# Reshaping a nanobody against the resolvase RusA

The target is RusA, a prophage-encoded Holliday junction resolvase from Clostridia.

Target sequence: MKLIIQDIPPSNNKFMGRGTRYIQSIQYQEEKTKWEWLVKSALGRRSVNHIEKATVKITYYFKDRRRRDPDNYSGKFILDGLVRANILKDDSFSNIDLVLIGEYDKENPRTEIEIQEATKC

Starting nanobody, numbered sequentially along the chain: QVQLQESGGGLVQAGGSLRLSCAASGFSVSDLPIGWYRQAPGKEREFVAAILRSGYTIYADSVKGRFTISRDNAKNTVYLQMNSLKPEDTAVYYCAAKDFEDGKEKDYWGQGTQVTVSS

Predicted structure:
Amino acid sequence: MKLIIQDIPPSNNKFMGRGTRYIQSIQYQEEKTKWEWLVKSALGRRSVNHIEKATVKITYYFKDRRRRDPDNYSGKFILDGLVRANILKDDSFSNIDLVLIGEYDKENPRTEIEIQEATKC
Amino acid sequence: QVQLQESGGGLVQAGGSLRLSCAASGFSVSDLPIGWYRQAPGKEREFVAAILRSGYTIYADSVKGRFTISRDNAKNTVYLQMNSLKPEDTAVYYCAAKDFEDGKEKDYWGQGTQVTVSS
């Protein structure tokens, strides 16, 4: 399954650094809601299987070439959205392998999400 | 108490238009993210459209270009303008507000309004 979202989540740093401010908590929760809805929008009417084991590959296509560290773009909002949309059963280490890729595309900045169900042996 | 009430549903021919209303009480519609969902018989509830506190809008691909979400703060109401309606848009439409209270997520749902699109 492949989802394409015409947005990129903010850096994790946006929600850190000054302790537990009420405003930052509200902004964080709204970002979670936004990404849940963006995932559901991209899913559309496709059937979902509550996949128990998967490889999830997230490719960010950034609009510029500024330095971005993978641990600040960990995919937390996307993974939570995939669970809330019933695509994944859960987003723990028991459930997924996560692959994070950064790319450059000035003309079409976006996030591509590929979910490959694990092959049982 | 927080309440949401949908209205404006009905029967319409394919290609027609309807405007749904989601009237809120107990909170201001500009203070919470508000979304529209729909559920057809025998199917799961599906996301339709949403408006964030900032006014940022999100649409399901199946409704982009046909549906428009908006809000009127003076009437404390969120609208879903539905144009170019198709029989597959037939469903009960629900509005929901996503709240965050005392560190806990809280969703408020309306009771729904029926939209029926005849071919």

All structures and binding outcomes here are computed predictions, with no experiments behind them.

## Round 1

If Pro33→Ile + Phe100→Ser is introduced into the binder, binding is predicted to weaken sharply. In the starting design, Pro33 in CDR1 rests against target Thr33 and Trp37, while Phe100 in CDR3 meets Gln29 on the same target helix. The variant cannot be placed reliably, so its contacts offer no explanation. The starting design remains the current lead.

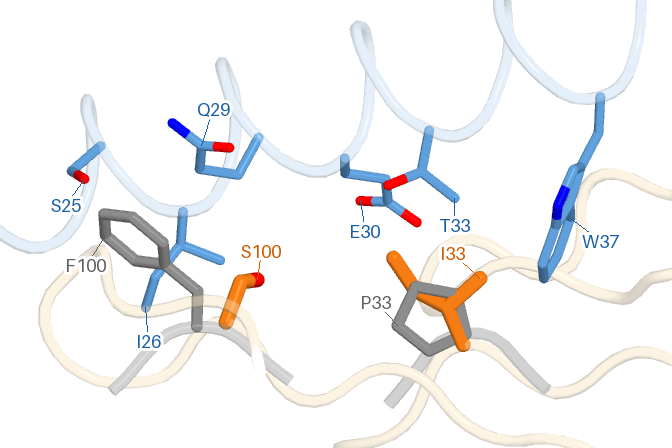
Pro33→Ile + Phe100→Ser near target Gln29, Thr33 and Trp37, with old side chains gray, new ones orange and target residues blue. Each close-up shows one of several predicted models, with close polar atoms joined by dashes; some don't hold up in repeat predictions, and the text doesn't count them.

## Round 2

Ala50→Ser + Phe100→Tyr has little effect on predicted binding. Ser50 in CDR2 lies against target Trp37 as alanine did, and Tyr100 keeps the contact with target Gln29. Each substitution adds only a hydroxyl, which these sites appear to tolerate. Neither is carried forward.

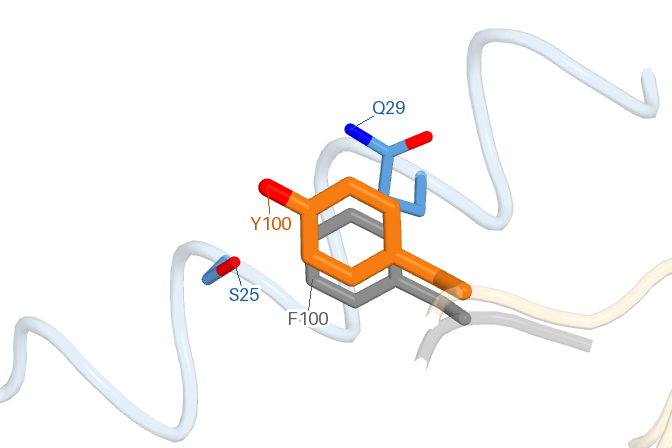
Phe100→Tyr beside target Ser25 and Gln29.

## Round 3

After Lys98→Arg + Glu105→Pro, both in CDR3, modelled binding improves. Arg98 keeps lysine's salt bridge to target Glu36 and its contact with target Trp37, though it leaves target Thr33. Pro105 gives up glutamate's salt bridges to target Lys32 and Arg84 and simply leans on that arginine. Binder Ser54 also gains a backbone hydrogen bond to target Glu30.

Arginine's broad charged group may suit the acidic partner, and proline may stiffen the loop, but their effects cannot be separated. This variant becomes the current lead.

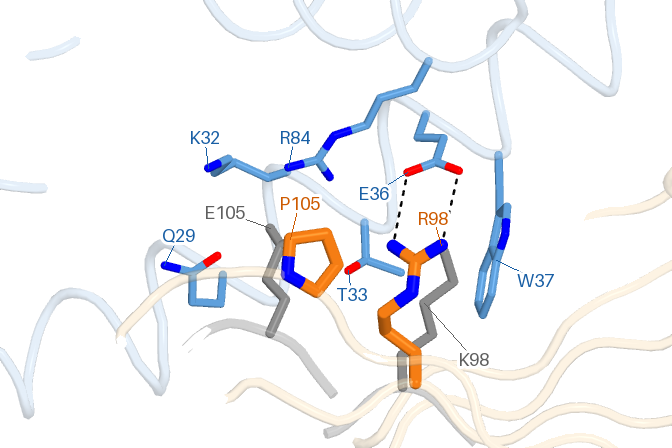
Lys98→Arg + Glu105→Pro among target Lys32, Glu36, Trp37 and Arg84.

## Round 4

If the lead takes on Pro33→Glu + Ile58→Met, binding is expected to fall steeply. Pro33 and the CDR2 residue Ile58 both touch target Trp37, and Ile58 also reaches target Lys34 and Leu38. No dependable complex emerges for the variant. Burying a charge beside tryptophan could be costly, but that is only a guess. The lead stays.

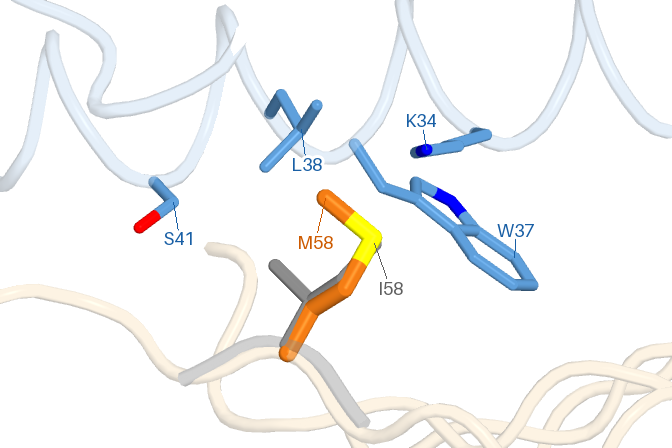
Ile58→Met, overlaid on the earlier design's pose, with target Lys34, Trp37 and Leu38.

## Round 5

Tyr56→Gln + Phe100→Tyr weakens predicted binding. In CDR2, Gln56 still touches target Lys34 but loses tyrosine's hydrogen bond to target Asp7. Tyr100 adds hydrogen bonds to the target's Gln29 backbone and Thr33. Since Tyr100 looks harmless in round 2, position 56 is the likelier cause. The pair is dropped.

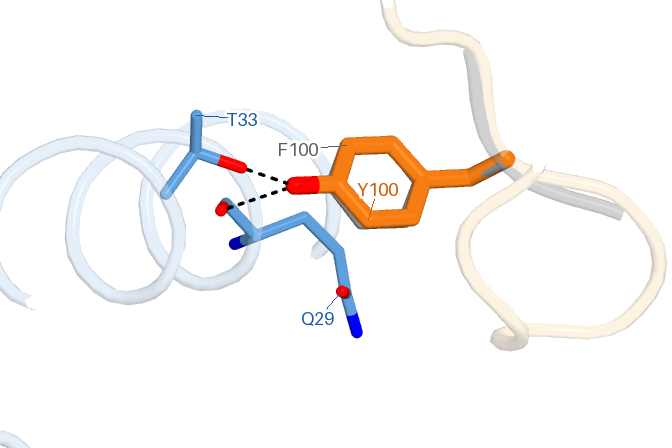
Phe100→Tyr with target Gln29 and Thr33.

## Round 6

With Ile34→Met + Glu101→Arg, computed binding improves. Position 34 in CDR1 only grazes target Trp37, before and after. In CDR3, Glu101 has no stable partner, whereas Arg101 makes a backbone hydrogen bond to target Tyr22. Nearby, binder Arg98 gains a hydrogen bond to target Thr33, and binder Phe100 extends to target Ile26 and Glu30, although Ser54 loses its bond to the target.

The gains suggest a better-seated CDR3, without showing which substitution is responsible. Both join the current lead.

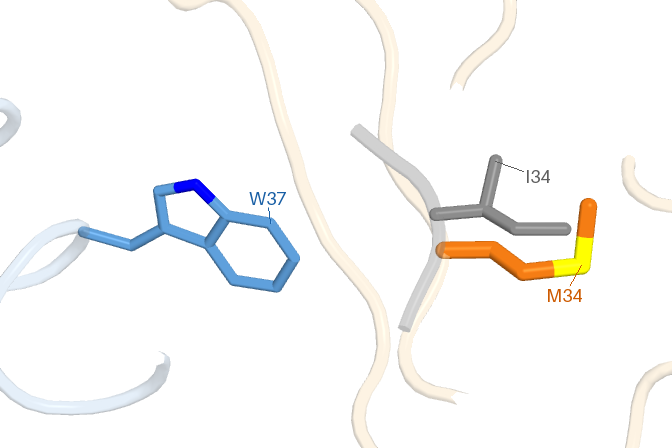
Ile34→Met near target Trp37.

## Round 7

If Arg98→Met + Pro105→Asn is introduced, binding is predicted to weaken. Met98 lies against target Trp37 but lacks arginine's salt bridge to target Glu36 and hydrogen bond to target Thr33. Pro105, which rests on target Gln29 in the lead, gives way to an asparagine that only skims the surface. Binder Pro33 also loses touch with target Thr33. A nonpolar contact at 98 seems a poor trade for the charge pair, and the lead is unchanged.

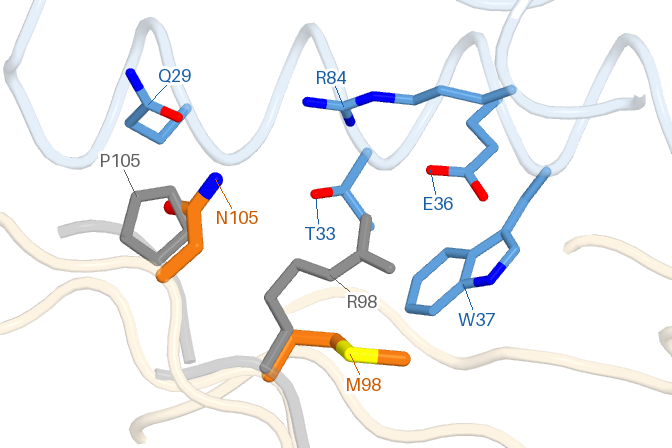
Arg98→Met + Pro105→Asn with target Gln29, Thr33, Glu36 and Trp37.

## Round 8

Leu52→Asn + Tyr59→Leu, both in CDR2, lowers predicted binding. Leu52 spans target Glu30, Lys34 and Trp37, but the polar asparagine reaches only the tryptophan. Position 59 keeps its hydrogen bond to target Ser41, made through the backbone. Hydrogen bonds from binder Tyr37 to target Trp37 and from binder Tyr56 to target Asp7 disappear. Poorer filling at 52 may loosen the surrounding patch, and neither substitution is kept.

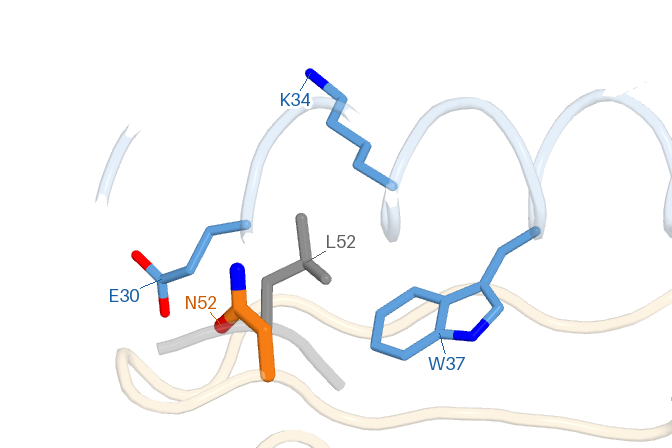
Leu52→Asn facing target Glu30, Lys34 and Trp37.

## Round 9

After Leu52→Tyr + Arg53→Val, modelled binding deteriorates badly. In the lead, Arg53 in CDR2 holds target Glu30 through a salt bridge and a backbone hydrogen bond, while Leu52 fits against the helix next door. Valine removes the charge and tyrosine adds bulk. Either could hurt, but the variant yields no trustworthy structure to check. The lead stands.

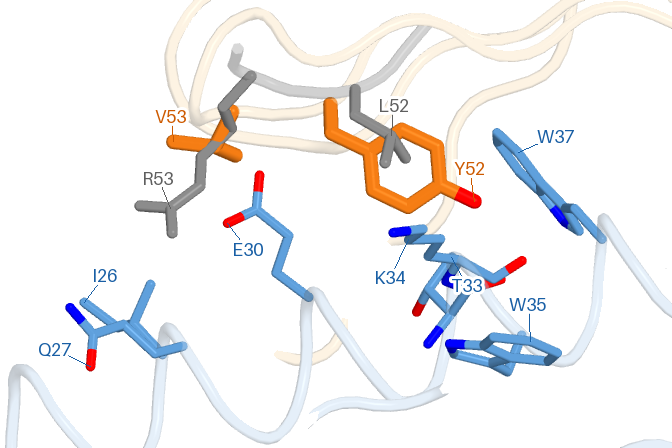
Leu52→Tyr + Arg53→Val near target Glu30, Lys34 and Trp37.

## Round 10

If the binder receives Leu52→Phe + Arg98→Gln, binding is expected to decline. Phe52 keeps leucine's partners and adds target Thr33, but binder Ile58 loses target Lys34 and binder Pro105 loses target Gln29. Gln98 hydrogen-bonds to target Thr33 and Glu36, yet cannot form a salt bridge. The missing charge, crowding by the ring, or both may account for the result. The pair is set aside.

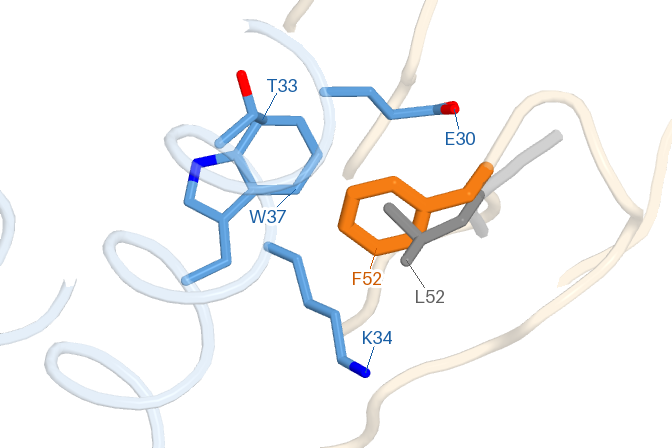
Leu52→Phe with target Glu30, Thr33, Lys34 and Trp37.

## Round 11

Leu52→Arg + Ile58→Lys greatly weakens predicted binding. Both original side chains make nonpolar contact with target Lys34 and Trp37. The variant's placement is too uncertain to read, though positive charges would plausibly be unwelcome on a greasy patch that already includes a lysine. The current lead is retained.

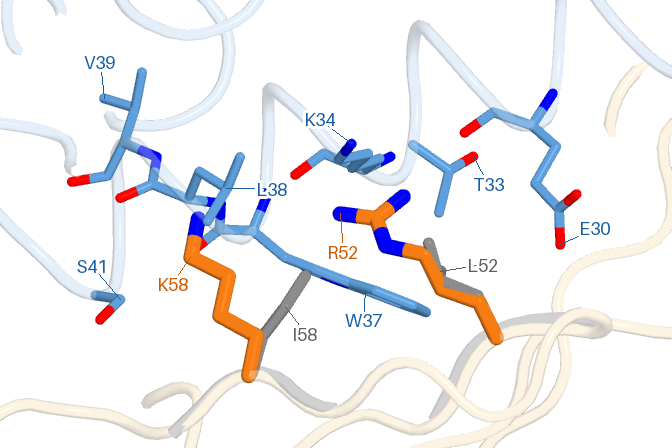
Leu52→Arg + Ile58→Lys, overlaid on the earlier design's pose, with target Lys34, Trp37 and Leu38.

## Round 12

Following Arg53→Glu + Tyr56→Glu, computed binding drops sharply. Glu53 turns the salt bridge with target Glu30 into a meeting of negative charges. Glu56 likewise puts an acid beside target Asp7, where tyrosine offered a hydrogen bond. It does gain a salt bridge to target Lys34, but repulsion appears to dominate. Binder Arg98 also loses its hydrogen bond to target Thr33. Neither substitution survives.

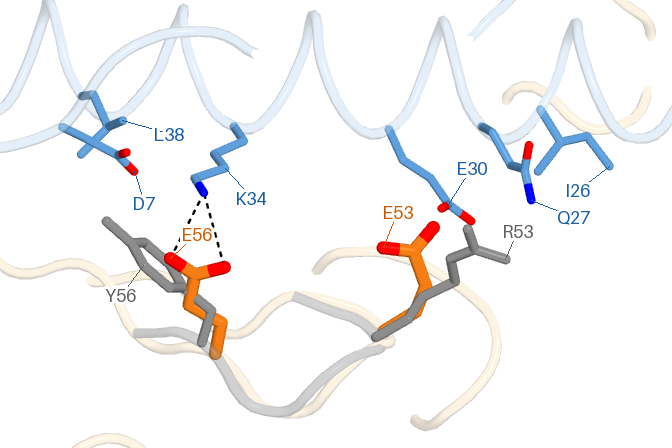
Arg53→Glu + Tyr56→Glu among target Asp7, Glu30 and Lys34.

## Round 13

If Leu52→Arg + Tyr56→Phe is introduced, binding is predicted to become much weaker. Arg52 finds a salt bridge with target Glu31, but leaves target Glu30 and Trp37 and sits close to the positive target Lys34. Phe56 has no hydroxyl for target Asp7 and only brushes that lysine. Binder Arg53 and Arg98 lose hydrogen bonds too. Again, a new salt bridge seems unable to pay for the disruption, and the lead stays.

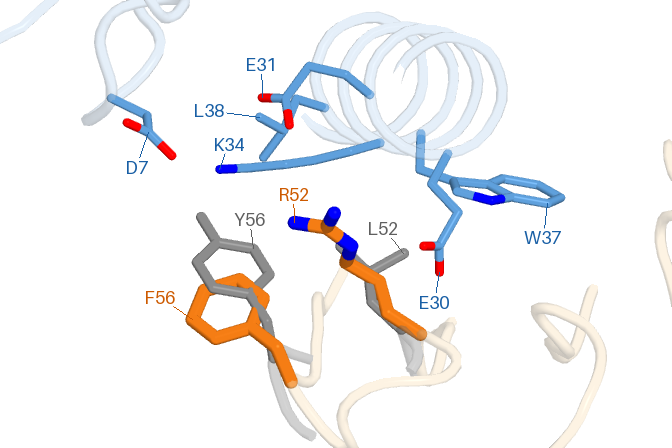
Leu52→Arg + Tyr56→Phe with target Asp7, Glu31, Lys34 and Trp37.

## Round 14

Asp99→Glu + Phe100→Trp improves predicted binding. CDR3 position 99 has no lasting target contact with either acid. Trp100 keeps target Gln29, exchanges target Ile26 and Glu30 for Lys32, and hydrogen-bonds to target Thr33. Binder Arg98 loses its own bond to that threonine but regains target Trp37. Binder Tyr59 gives up its bond to target Ser41, and binder Pro105 leaves target Gln29.

Tryptophan offers both a broad surface and a hydrogen-bond donor, making it the likelier contributor, though an indirect effect of Glu99 remains possible. Both enter the current lead.

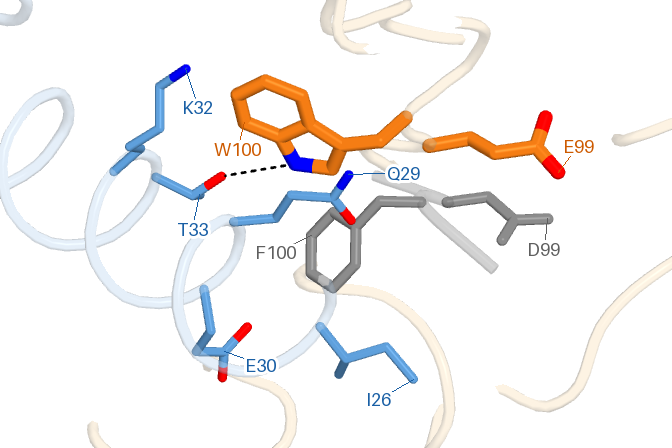
Asp99→Glu + Phe100→Trp near target Gln29, Lys32 and Thr33.

## Round 15

After Leu52→Tyr + Tyr59→Asp, modelled binding is far poorer. Tyr52 keeps leucine's partners and adds target Thr33, Asp59 restores the backbone bond to target Ser41, and binder Arg53 reaches target Ile26. Binder Ile58 loses target Lys34, as it does alongside Phe52, hinting at crowding. These contacts do not explain so large a decline. The lead is unchanged.

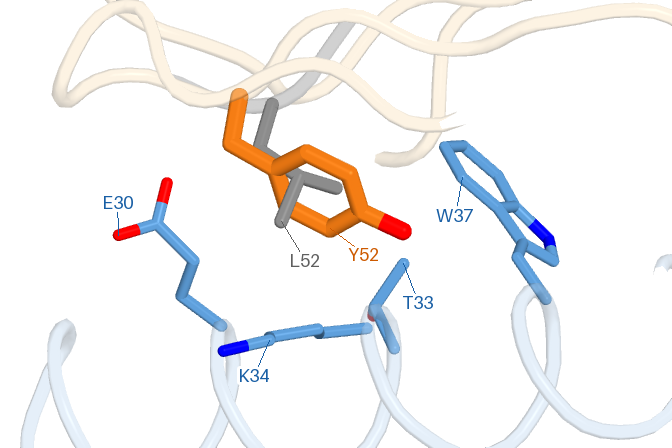
Leu52→Tyr beside target Glu30, Thr33, Lys34 and Trp37.

## Round 16

If Pro33→Met + Tyr56→Ile goes into the lead, binding is expected to weaken severely. Met33 keeps target Thr33 and Trp37 and adds Glu30, but Ile56 abandons both target Asp7 and Lys34. In CDR3, Arg98 loses target Trp37, and Trp100 loses target Lys32 and Thr33. The missing tyrosine probably matters, and methionine may also displace the neighboring loop. Neither substitution is kept.

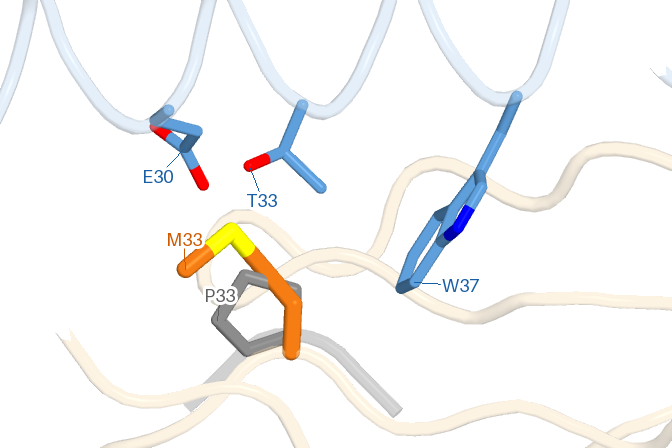
Pro33→Met with target Glu30, Thr33 and Trp37.

## The final design

The best design is the lead from round 14, predicted to bind far better than the start, with a confidently modelled interface. It carries Ile34→Met + Lys98→Arg + Asp99→Glu + Phe100→Trp + Glu101→Arg + Glu105→Pro.

Final sequence: QVQLQESGGGLVQAGGSLRLSCAASGFSVSDLPMGWYRQAPGKEREFVAAILRSGYTIYADSVKGRFTISRDNAKNTVYLQMNSLKPEDTAVYYCAAREWRDGKPKDYWGQGTQVTVSS

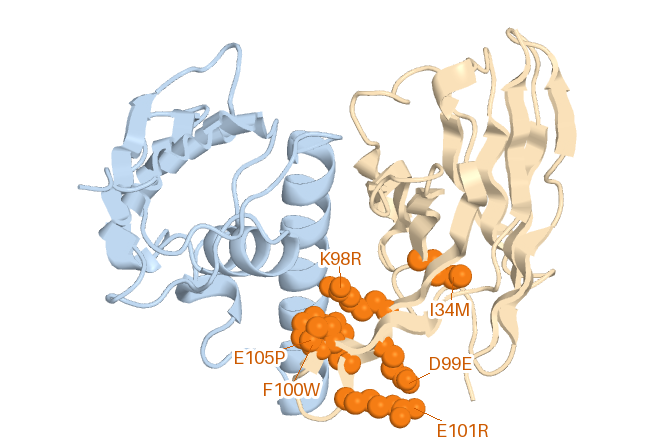
The final complex, with the target pale blue, the binder pale orange and side chains that differ from the start as orange spheres.

## What RusA wants from a binder

The predictions favor a snug, largely nonpolar surface around target Trp37, built from binder Pro33, Phe47, Ala50, Leu52 and Ile58. Serine appears tolerable at 50, but every variant changing 33, 52 or 58 fares worse. Because substitutions come in pairs, each single-position preference is an inference. The framework adds hydrogen bonds from Tyr37 to target Trp37 and Lys40, and a salt bridge from Glu46 to target Arg45, though neither position is varied.

Around that core, the models favor well-matched polar partners: arginine at 53 for target Glu30, tyrosine at 56 for target Asp7, and a positive residue at 98, arginine in the best design, for target Glu36. CDR3 offers the most room for change, with Trp100, Arg101 and Pro105 each belonging to a pair that improves predicted binding.

The predictions argue against charged or bulky aromatic replacements in the nonpolar patch, acids facing target Glu30 or Asp7, and a neutral residue at 98. They give little reward for a new contact that comes at the expense of the fit around it.